# A helical minibinder against a DUF488 domain

A tyrosine sat on a helix of our target, a DUF488 domain-containing protein from the Terrabacteria group, with nonpolar and acidic neighbours and a loop nearby.

Target sequence: MKIFTIGFTKKTAQEFFSILKEAGVNCVVDIRLHPDGQLAGFTKQGDLQYFLRELIDCDYHPIPRLAPTDEILKAYRSGGTWDAYEQAFFELMKSRGVPDVIDKTLFMEKNCCLLCSEPTPEKCHRRLAAELLANAWGDTQIIHL

Starting binder, 83 residues: GGPMDEFKRKMREFAREASKDPDVNIILLRLYEFKIRLFEEFAEEYAGELSEEEIEAYLREMDAWFWDFQNRVVAEARARAAQ

This is the structural model for those sequences.
């Protein structure tokens, strides 16, 4: 199976939706901690769901269990290392019962794409989540868009 | 006038030009992106005059009006395409 990832910053709405459509993504899995601010633009949760359906016939499925906590984000923004972030995130996923509690059938039946804000995957939890799921499930290709 | 009336006027003016596109999806995206630009400009312009709560209240009212307005523009565009 395939797990796609995408970040929305530094992209126009047209670019964002075109990339998803051309990749064959039909389900966006939102793993953001705070998806709902009025200044989030097209990625505001209700607006994003509307545009995914209307523009590219794509489902929207939030999985907040794959999001970091405010404490993890605050530690990193206050000068913590990425290595410390990674360790805290994987301990958080373990404590939440990830991957066992994640609906694998969704990812088998849909071309799912994990969504976060960062433009590239190197320092984003979407990469960590994708790697954790792929390692647990096997036979999984990760495609960063 | 006030900020709400100015927002409506700018949206209506922009929509007349945007609605010329034959692709309804492009009309949708252009209207939405213009709304976001106006929201950013409003928040920046009034940051020294209005509280954060007052700015958020204006943005919420503008957003509610926008979705009703956009639905009407899109319905008219779809009707034209069906002729």
């Amino acid at each position: 199976m395939k797990i796609f990832t995408i970040g929305f910053t530094k992209k126009t709405a047209q670019e964002f939706f075109s990339i998803l459509k051309e990749a064959g993504v039909n389900c966006v899995v939102d793993i953001r901690l705070h998806p709902d601010g009025q200044l989030a633009g097209f990625t505001k949760q209700g607006d994003l769901q509307y545009f995914l359906r209307e523009l590219i016939d794509c489902d929207y499925h939030p999985i907040p269990r794959l999001a970091p906590t405010d404490e993890i984000l605050k530690a990193y923004r206050s000068g913590g290392t990425w290595d410390a972030y990674e360790q805290a995130f994987f301990e958080l996923m373990k404590s939440r019962g990830v991957p066992d509690v994640i609906d694998k059938t969704l990812f088998m039946e849909k071309n799912c794409c994990l969504l976060c804000s960062e433009p590239t995957p190197e320092k984003c939890h979407r990469r960590l989540a994708a790697e954790l799921l792929a390692n647990a499930w096997g036979d999984t290709q990760i495609i960063h868009l | 006038g006030g900020p709400m009336d100015e927002f409506k006027r700018k949206m209506r003016e922009f929509a007349r030009e945007a609605s010329k596109d034959p692709d309804v999806n492009i009309i949708l995206l252009r209207l939405y992106e213009f709304k976001i630009r106006l929201f950013e400009e409003f928040a920046e312009e009034y940051a020294g005059e209005l509280s954060e709560e007052e700015i958020e209240a204006y943005l919420r009212e503008m957003d509610a009006w926008f979705w009703d307005f956009q639905n009407r523009v899109v319905a008219e565009a779809r009707a034209r395409a069906a002729q």

All structures and binding effects here were calculated, and only experiments could confirm them.

The binder faced the target with helices 2 and 3. Its Leu28 and Trp67 lay against target Tyr50 and Phe51, while its Tyr32 hydrogen-bonded to target Asp47 and the loop backbone. Each round mutated the running best, initially this design.

## 1. Position 63

The mutation p.Asp63Ser came out behind in the prediction. The aspartate had formed a salt bridge with target Lys44, despite sitting near the like-charged Asp47. Losing that bridge may have mattered, though the variant could not be placed reliably.

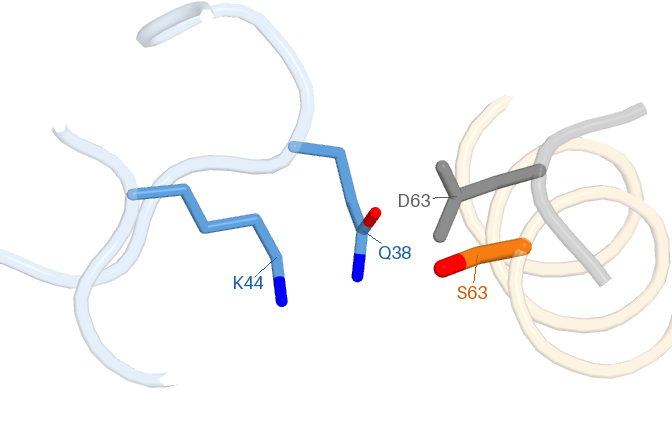
Binder p.Asp63Ser beside target Gln38 and Lys44, with the old side chain gray, the new one orange and target residues blue. Here and below, any dashes link polar atoms that lie close in one sampled model; a bond that most other predictions lack is treated as absent in the text.

## 2. Positions 25, 28, 39 and 63

Together, p.Asn25Phe, p.Leu28Ser, p.Phe39Tyr and p.Asp63Glu were predicted to weaken binding greatly, leaving the arrangement uncertain. Small, polar serine would cover target Tyr50 and Phe51 poorly compared with leucine, but no mutation could be blamed individually.

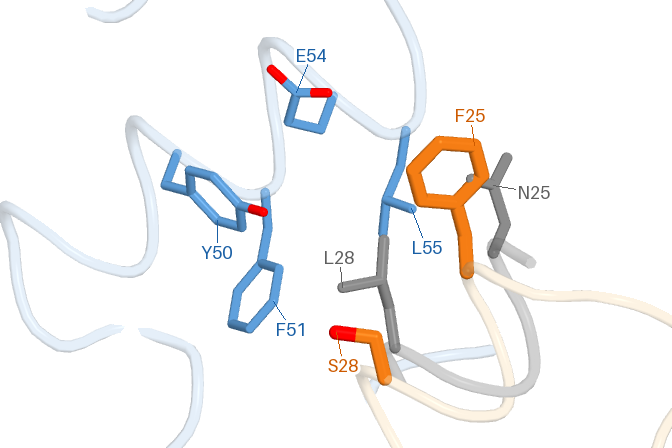
Binder p.Asn25Phe and p.Leu28Ser with target Tyr50, Phe51, Glu54 and Leu55.

## 3. Positions 26, 33, 35 and 39

With p.Ile26Met, p.Glu33Asp, p.Lys35Arg and p.Phe39Leu, predicted binding was sharply reduced. Binder Lys35 had paired with target Asp47, and the others had only grazed the target. These conservative swaps gave no dependable model to explain the drop.

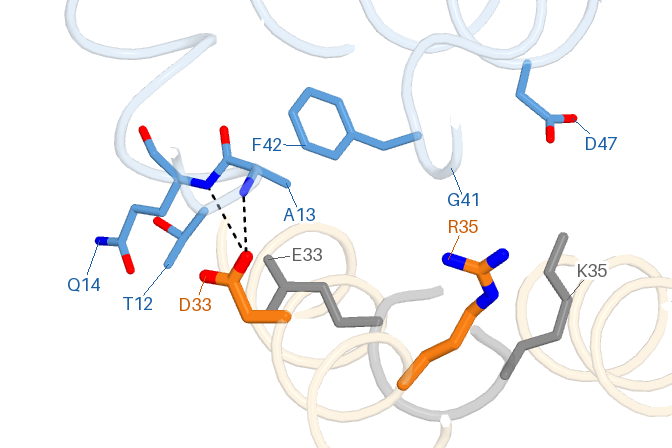
Binder p.Glu33Asp and p.Lys35Arg with target Thr12, Ala13, Gln14, Gly41, Phe42 and Asp47.

## 4. Position 56

Next, p.Glu56Pro was predicted to be tolerated, scoring about level with the start. Glutamate had rested against target Gln38, whereas proline made no lasting contact, suggesting that this touch was dispensable. The running best stayed.

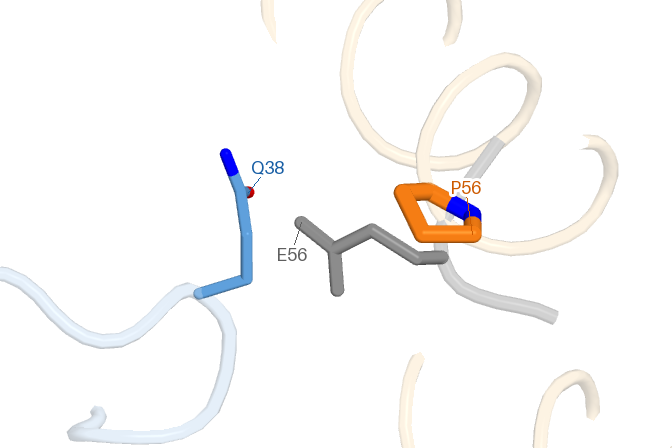
Binder p.Glu56Pro near target Gln38.

## 5. Position 33

On its own, p.Glu33Arg came out far behind in the prediction. The glutamate had merely brushed target Ala13, and the variant had no trustworthy placement. Ala13 begins a helix, where exposed backbone amides tend to welcome negative charge, so a positive side chain may have been unsuitable.

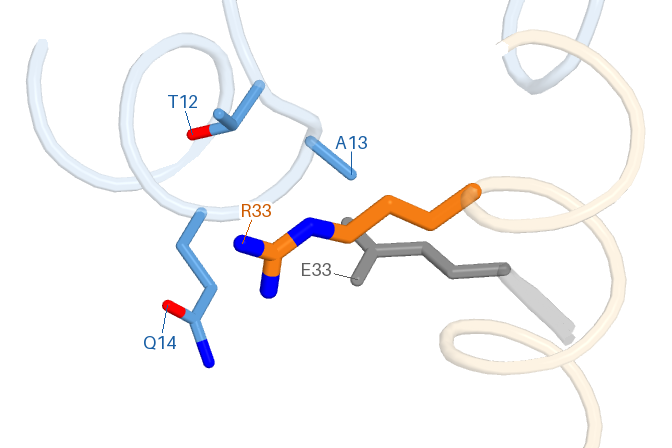
Binder p.Glu33Arg with target Thr12, Ala13 and Gln14.

## 6. Positions 29, 35, 63 and 70

The combination p.Leu29Val, p.Lys35Arg, p.Asp63Asn and p.Gln70Asn scored below the running best, with its position unresolved. Shorter valine might not span target Gln14, Phe17 and Leu55 as leucine had, and neutral asparagine could not keep the salt bridge to target Lys44. Either could have contributed.

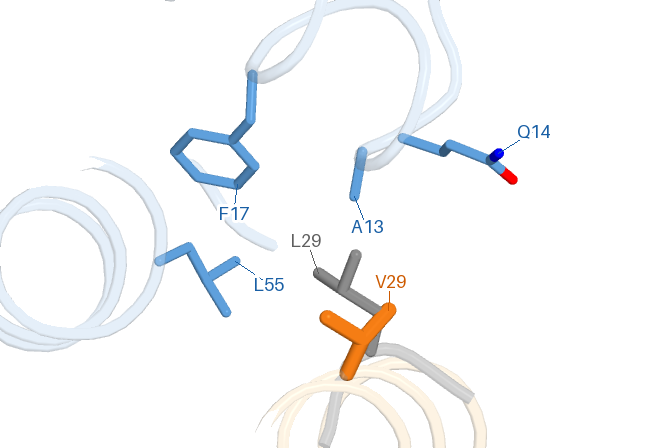
Binder p.Leu29Val with target Ala13, Gln14, Phe17 and Leu55.

## 7. Position 78

Predicted binding was reduced by p.Arg78Asn. Arginine had made a salt bridge with target Glu54, for which asparagine lacked both charge and reach. That was the likely cause, although the modelled complex was uncertain.

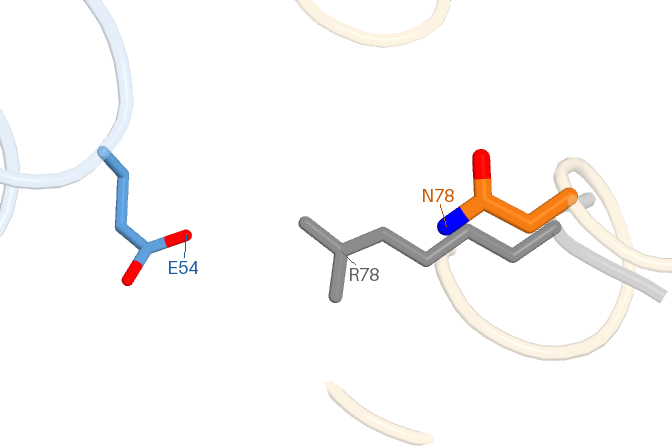
Binder p.Arg78Asn near target Glu54.

## 8. Positions 36, 40, 56 and 70

Combining p.Ile36Thr, p.Glu40Arg, p.Glu56Pro and p.Gln70Tyr was predicted to strengthen binding greatly, and all were carried forward.

Where binder Gln70 had skimmed target Tyr50, the new tyrosine lay against it and formed a hydrogen bond, using both ring and hydroxyl. Binder Arg40, replacing a glutamate without steady contact, reached target Leu39 and hydrogen-bonded to its backbone. Binder Ala43 also met Leu39.

Binder Thr36 kept isoleucine's contact with target Gly41, and Pro56 made a backbone hydrogen bond to target Gln38. The bridge between binder Asp63 and target Lys44 disappeared. Proline alone had made little difference, so the gain probably needed the other mutations, in unknown shares.

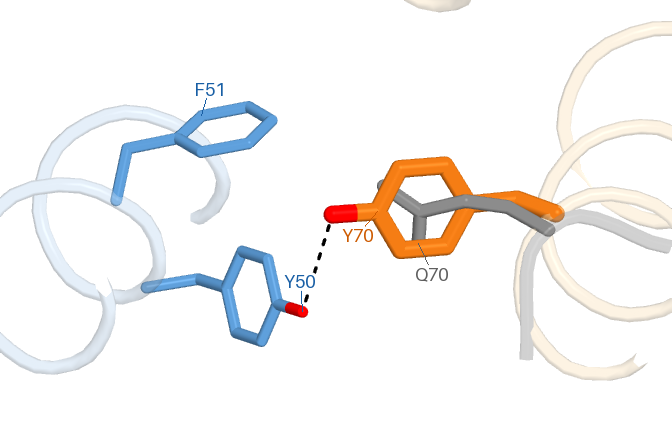
Binder p.Gln70Tyr with target Tyr50 and Phe51.

## 9. Positions 26, 35, 60 and 63

Against this new running best, p.Ile26Thr, p.Lys35Phe, p.Arg60Trp and p.Asp63Thr were predicted to be highly damaging. Phenylalanine removed the lysine's pairing with target Asp47, and tryptophan added bulk near target Gln38. Without a credible placement, these remained only possible causes.

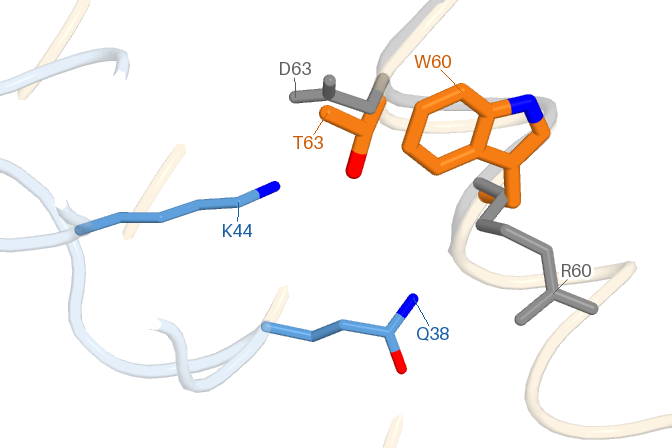
Binder p.Arg60Trp and p.Asp63Thr, overlaid on the earlier design's pose, with target Gln38 and Lys44.

## 10. Positions 28, 32, 39 and 60

The set p.Leu28Val, p.Tyr32Trp, p.Phe39Arg and p.Arg60Glu scored far below the running best and could not be positioned with confidence. Binder Tyr32 had nestled among target Gly41, Phe42, Asp47 and Phe51, hydrogen-bonding to Asp47 and the Gly41 backbone. Bulkier tryptophan, lacking the hydroxyl, was a plausible but unisolated culprit.

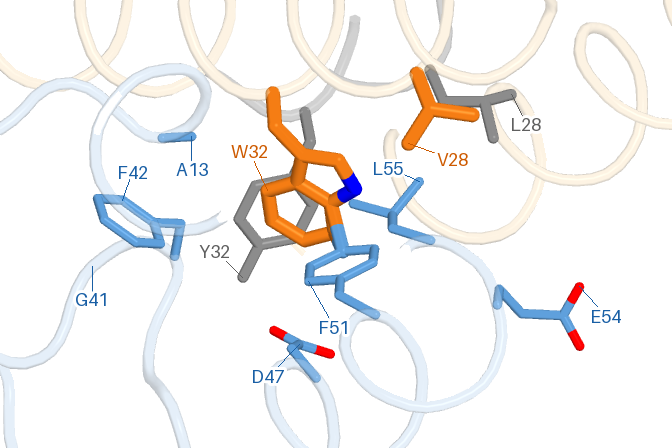
Binder p.Tyr32Trp and p.Leu28Val with target Ala13, Gly41, Phe42, Asp47, Phe51, Glu54 and Leu55.

## 11. Positions 40, 59, 63 and 70

Predicted binding was greatly reduced with p.Arg40Glu, p.Leu59Gly, p.Asp63Gln and p.Tyr70Asp. No reliable complex emerged. The mutations removed side chains that had met target Leu39, Gln38 and Tyr50, and glycine may also have loosened binder helix 3.

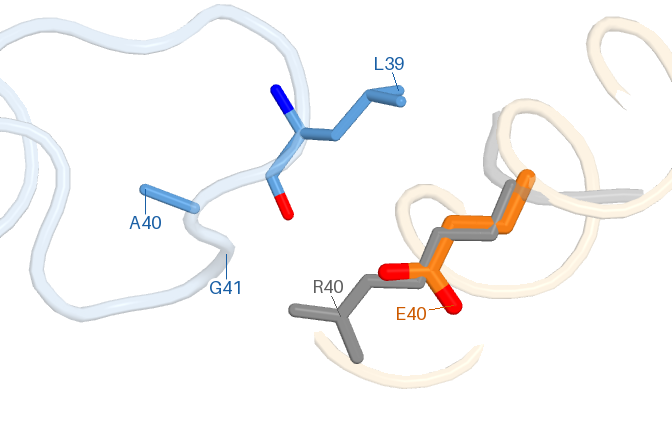
Binder p.Arg40Glu, overlaid on the earlier design's pose, with target Leu39, Ala40 and Gly41.

## 12. Position 33

The single mutation p.Glu33Lys was predicted to weaken binding severely, leaving the docking unclear. By now the glutamate was hydrogen-bonded to the backbone of target Ala13. Lysine, like arginine earlier, could not accept such a bond, supporting the inference that this spot preferred an acid.

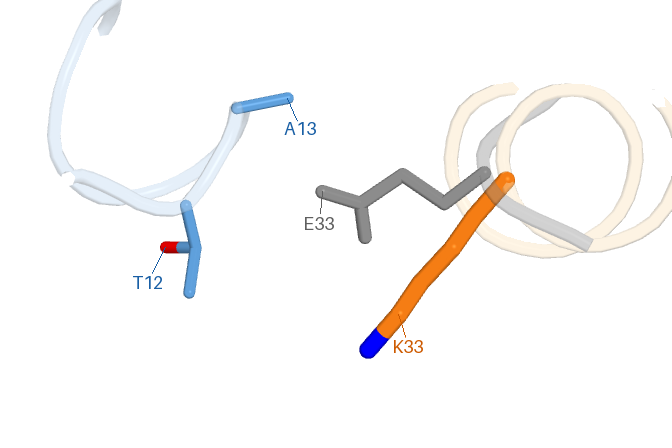
Binder p.Glu33Lys with target Thr12 and Ala13.

## 13. Positions 36, 56, 58 and 60

Together, p.Thr36Ile, p.Pro56Glu, p.Tyr58Arg and p.Arg60Glu came out behind in the prediction. Binder Ile36 still met target Gly41, and position 58 stayed out of contact. Both new glutamates touched target Gln38, but proline's backbone hydrogen bond was gone, and binder Arg40 no longer rested on target Leu39. A poorer fit along this loop may explain the decline.

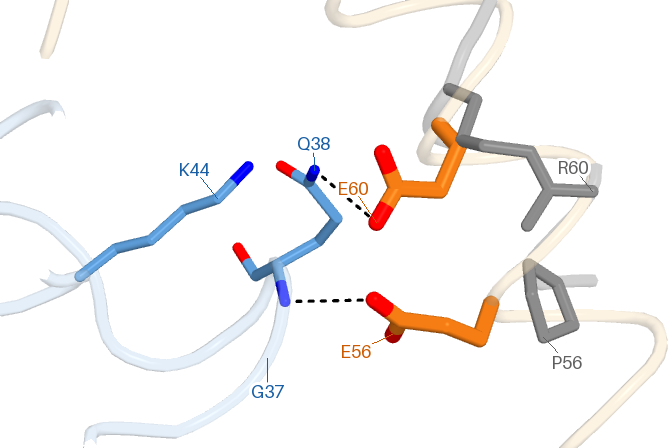
Binder p.Pro56Glu and p.Arg60Glu with target Gly37, Gln38 and Lys44.

## 14. Position 28

Predicted binding was improved by p.Leu28Met, which joined the running best. Leucine had been only lightly touching target Phe51, Glu54 and Leu55. Methionine settled against all of them and Tyr50, presumably because its longer, flexible chain followed this largely nonpolar surface better.

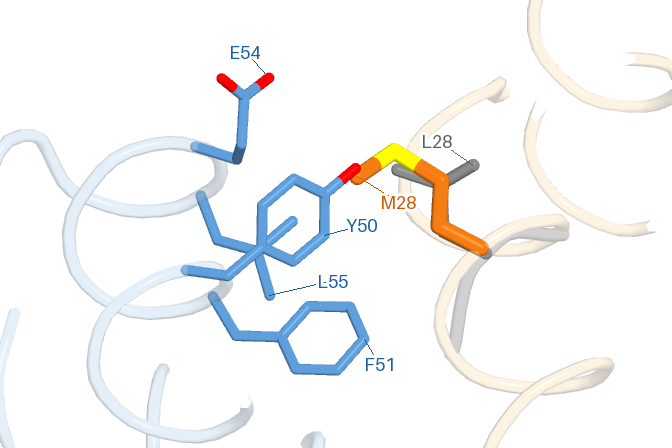
Binder p.Leu28Met with target Tyr50, Phe51, Glu54 and Leu55.

## 15. Positions 25, 33, 35 and 43

A variant with p.Asn25Ile, p.Glu33Asp, p.Lys35Leu and p.Ala43Asn scored below the running best. Ile25 extended its contact from target Leu55 to Tyr50 and Glu54, and Asp33 kept the bond to target Ala13. However, Leu35 and Asn43 lost touch with target Asp47 and Leu39, respectively.

The binder also shifted. Its Phe39 gained target Leu39, and its Glu49 reached target Arg32 and Leu33. Meanwhile, its Met28 left target Leu55, its Leu29 left target Gln14, and its Tyr32 lost the bond to target Gly41. These central losses apparently outweighed the gains.

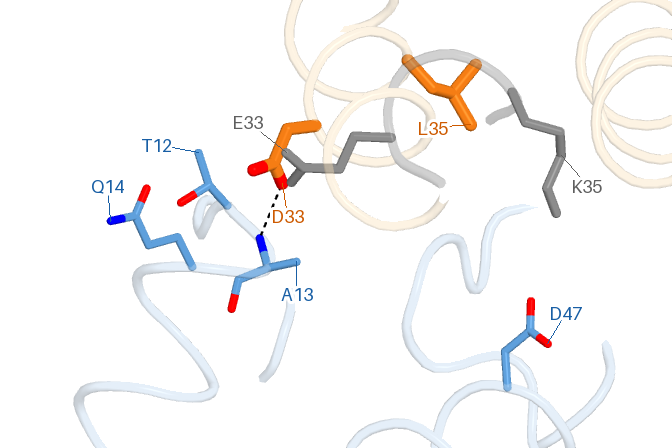
Binder p.Glu33Asp and p.Lys35Leu with target Thr12, Ala13, Gln14 and Asp47.

## 16. Position 25

With p.Asn25Asp, predicted binding was essentially unchanged. The similarly shaped aspartate touched target Leu55 as asparagine had, suggesting that its charge mattered little. The mutation was not kept.

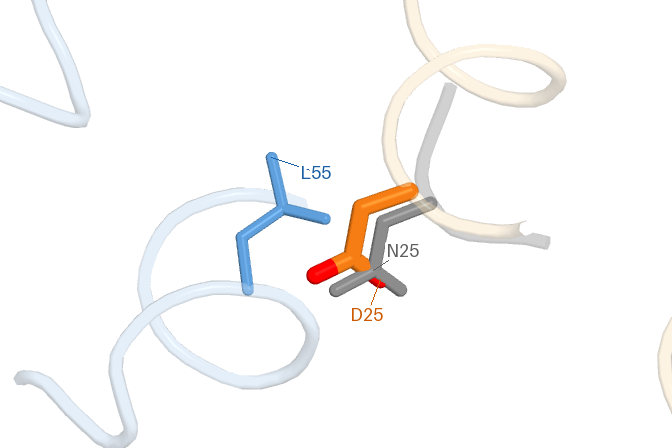
Binder p.Asn25Asp beside target Leu55.

## What the target wanted

The overall best came from round 14, carrying p.Leu28Met, p.Ile36Thr, p.Glu40Arg, p.Glu56Pro and p.Gln70Tyr. It scored far above the start, with a confidently modelled interface.

Final sequence: GGPMDEFKRKMREFAREASKDPDVNIIMLRLYEFKTRLFREFAEEYAGELSEEEIPAYLREMDAWFWDFYNRVVAEARARAAQ

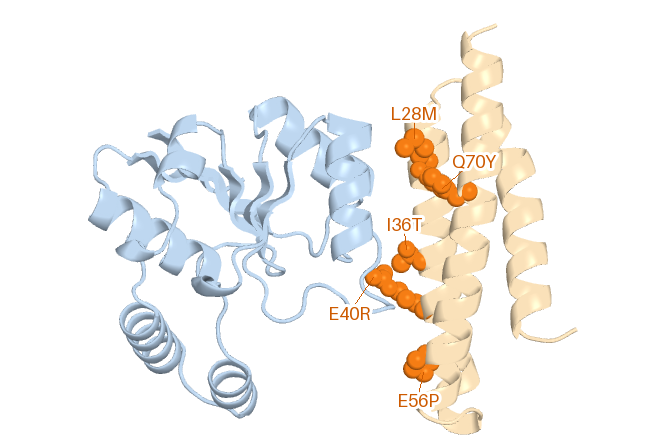
The final complex, with the target pale blue, the binder pale orange and side chains differing from the start as orange spheres.

The predictions favored nonpolar and aromatic cover over target Tyr50, Phe51 and Leu55, supplied by binder Met28, Leu29, Trp67 and Tyr70. Binder Tyr32 linked this patch to the loop and Asp47 through its ring and hydroxyl. Along the loop, they favored a long hydrogen-bond donor at binder position 40, accompanied by Thr36, Ala43 and Pro56. Of all these, only Met28 showed a predicted benefit in isolation.

They also favored glutamate at binder position 33, facing the target Ala13 backbone, and arginine at 78, facing target Glu54. The clearest things to avoid were positive charge at 33, a short neutral residue at 78 and, at least in the starting design, serine at 63. More tentatively, they argued against shrinking the nonpolar contacts, replacing Tyr32, or gaining edge contacts at the centre's expense.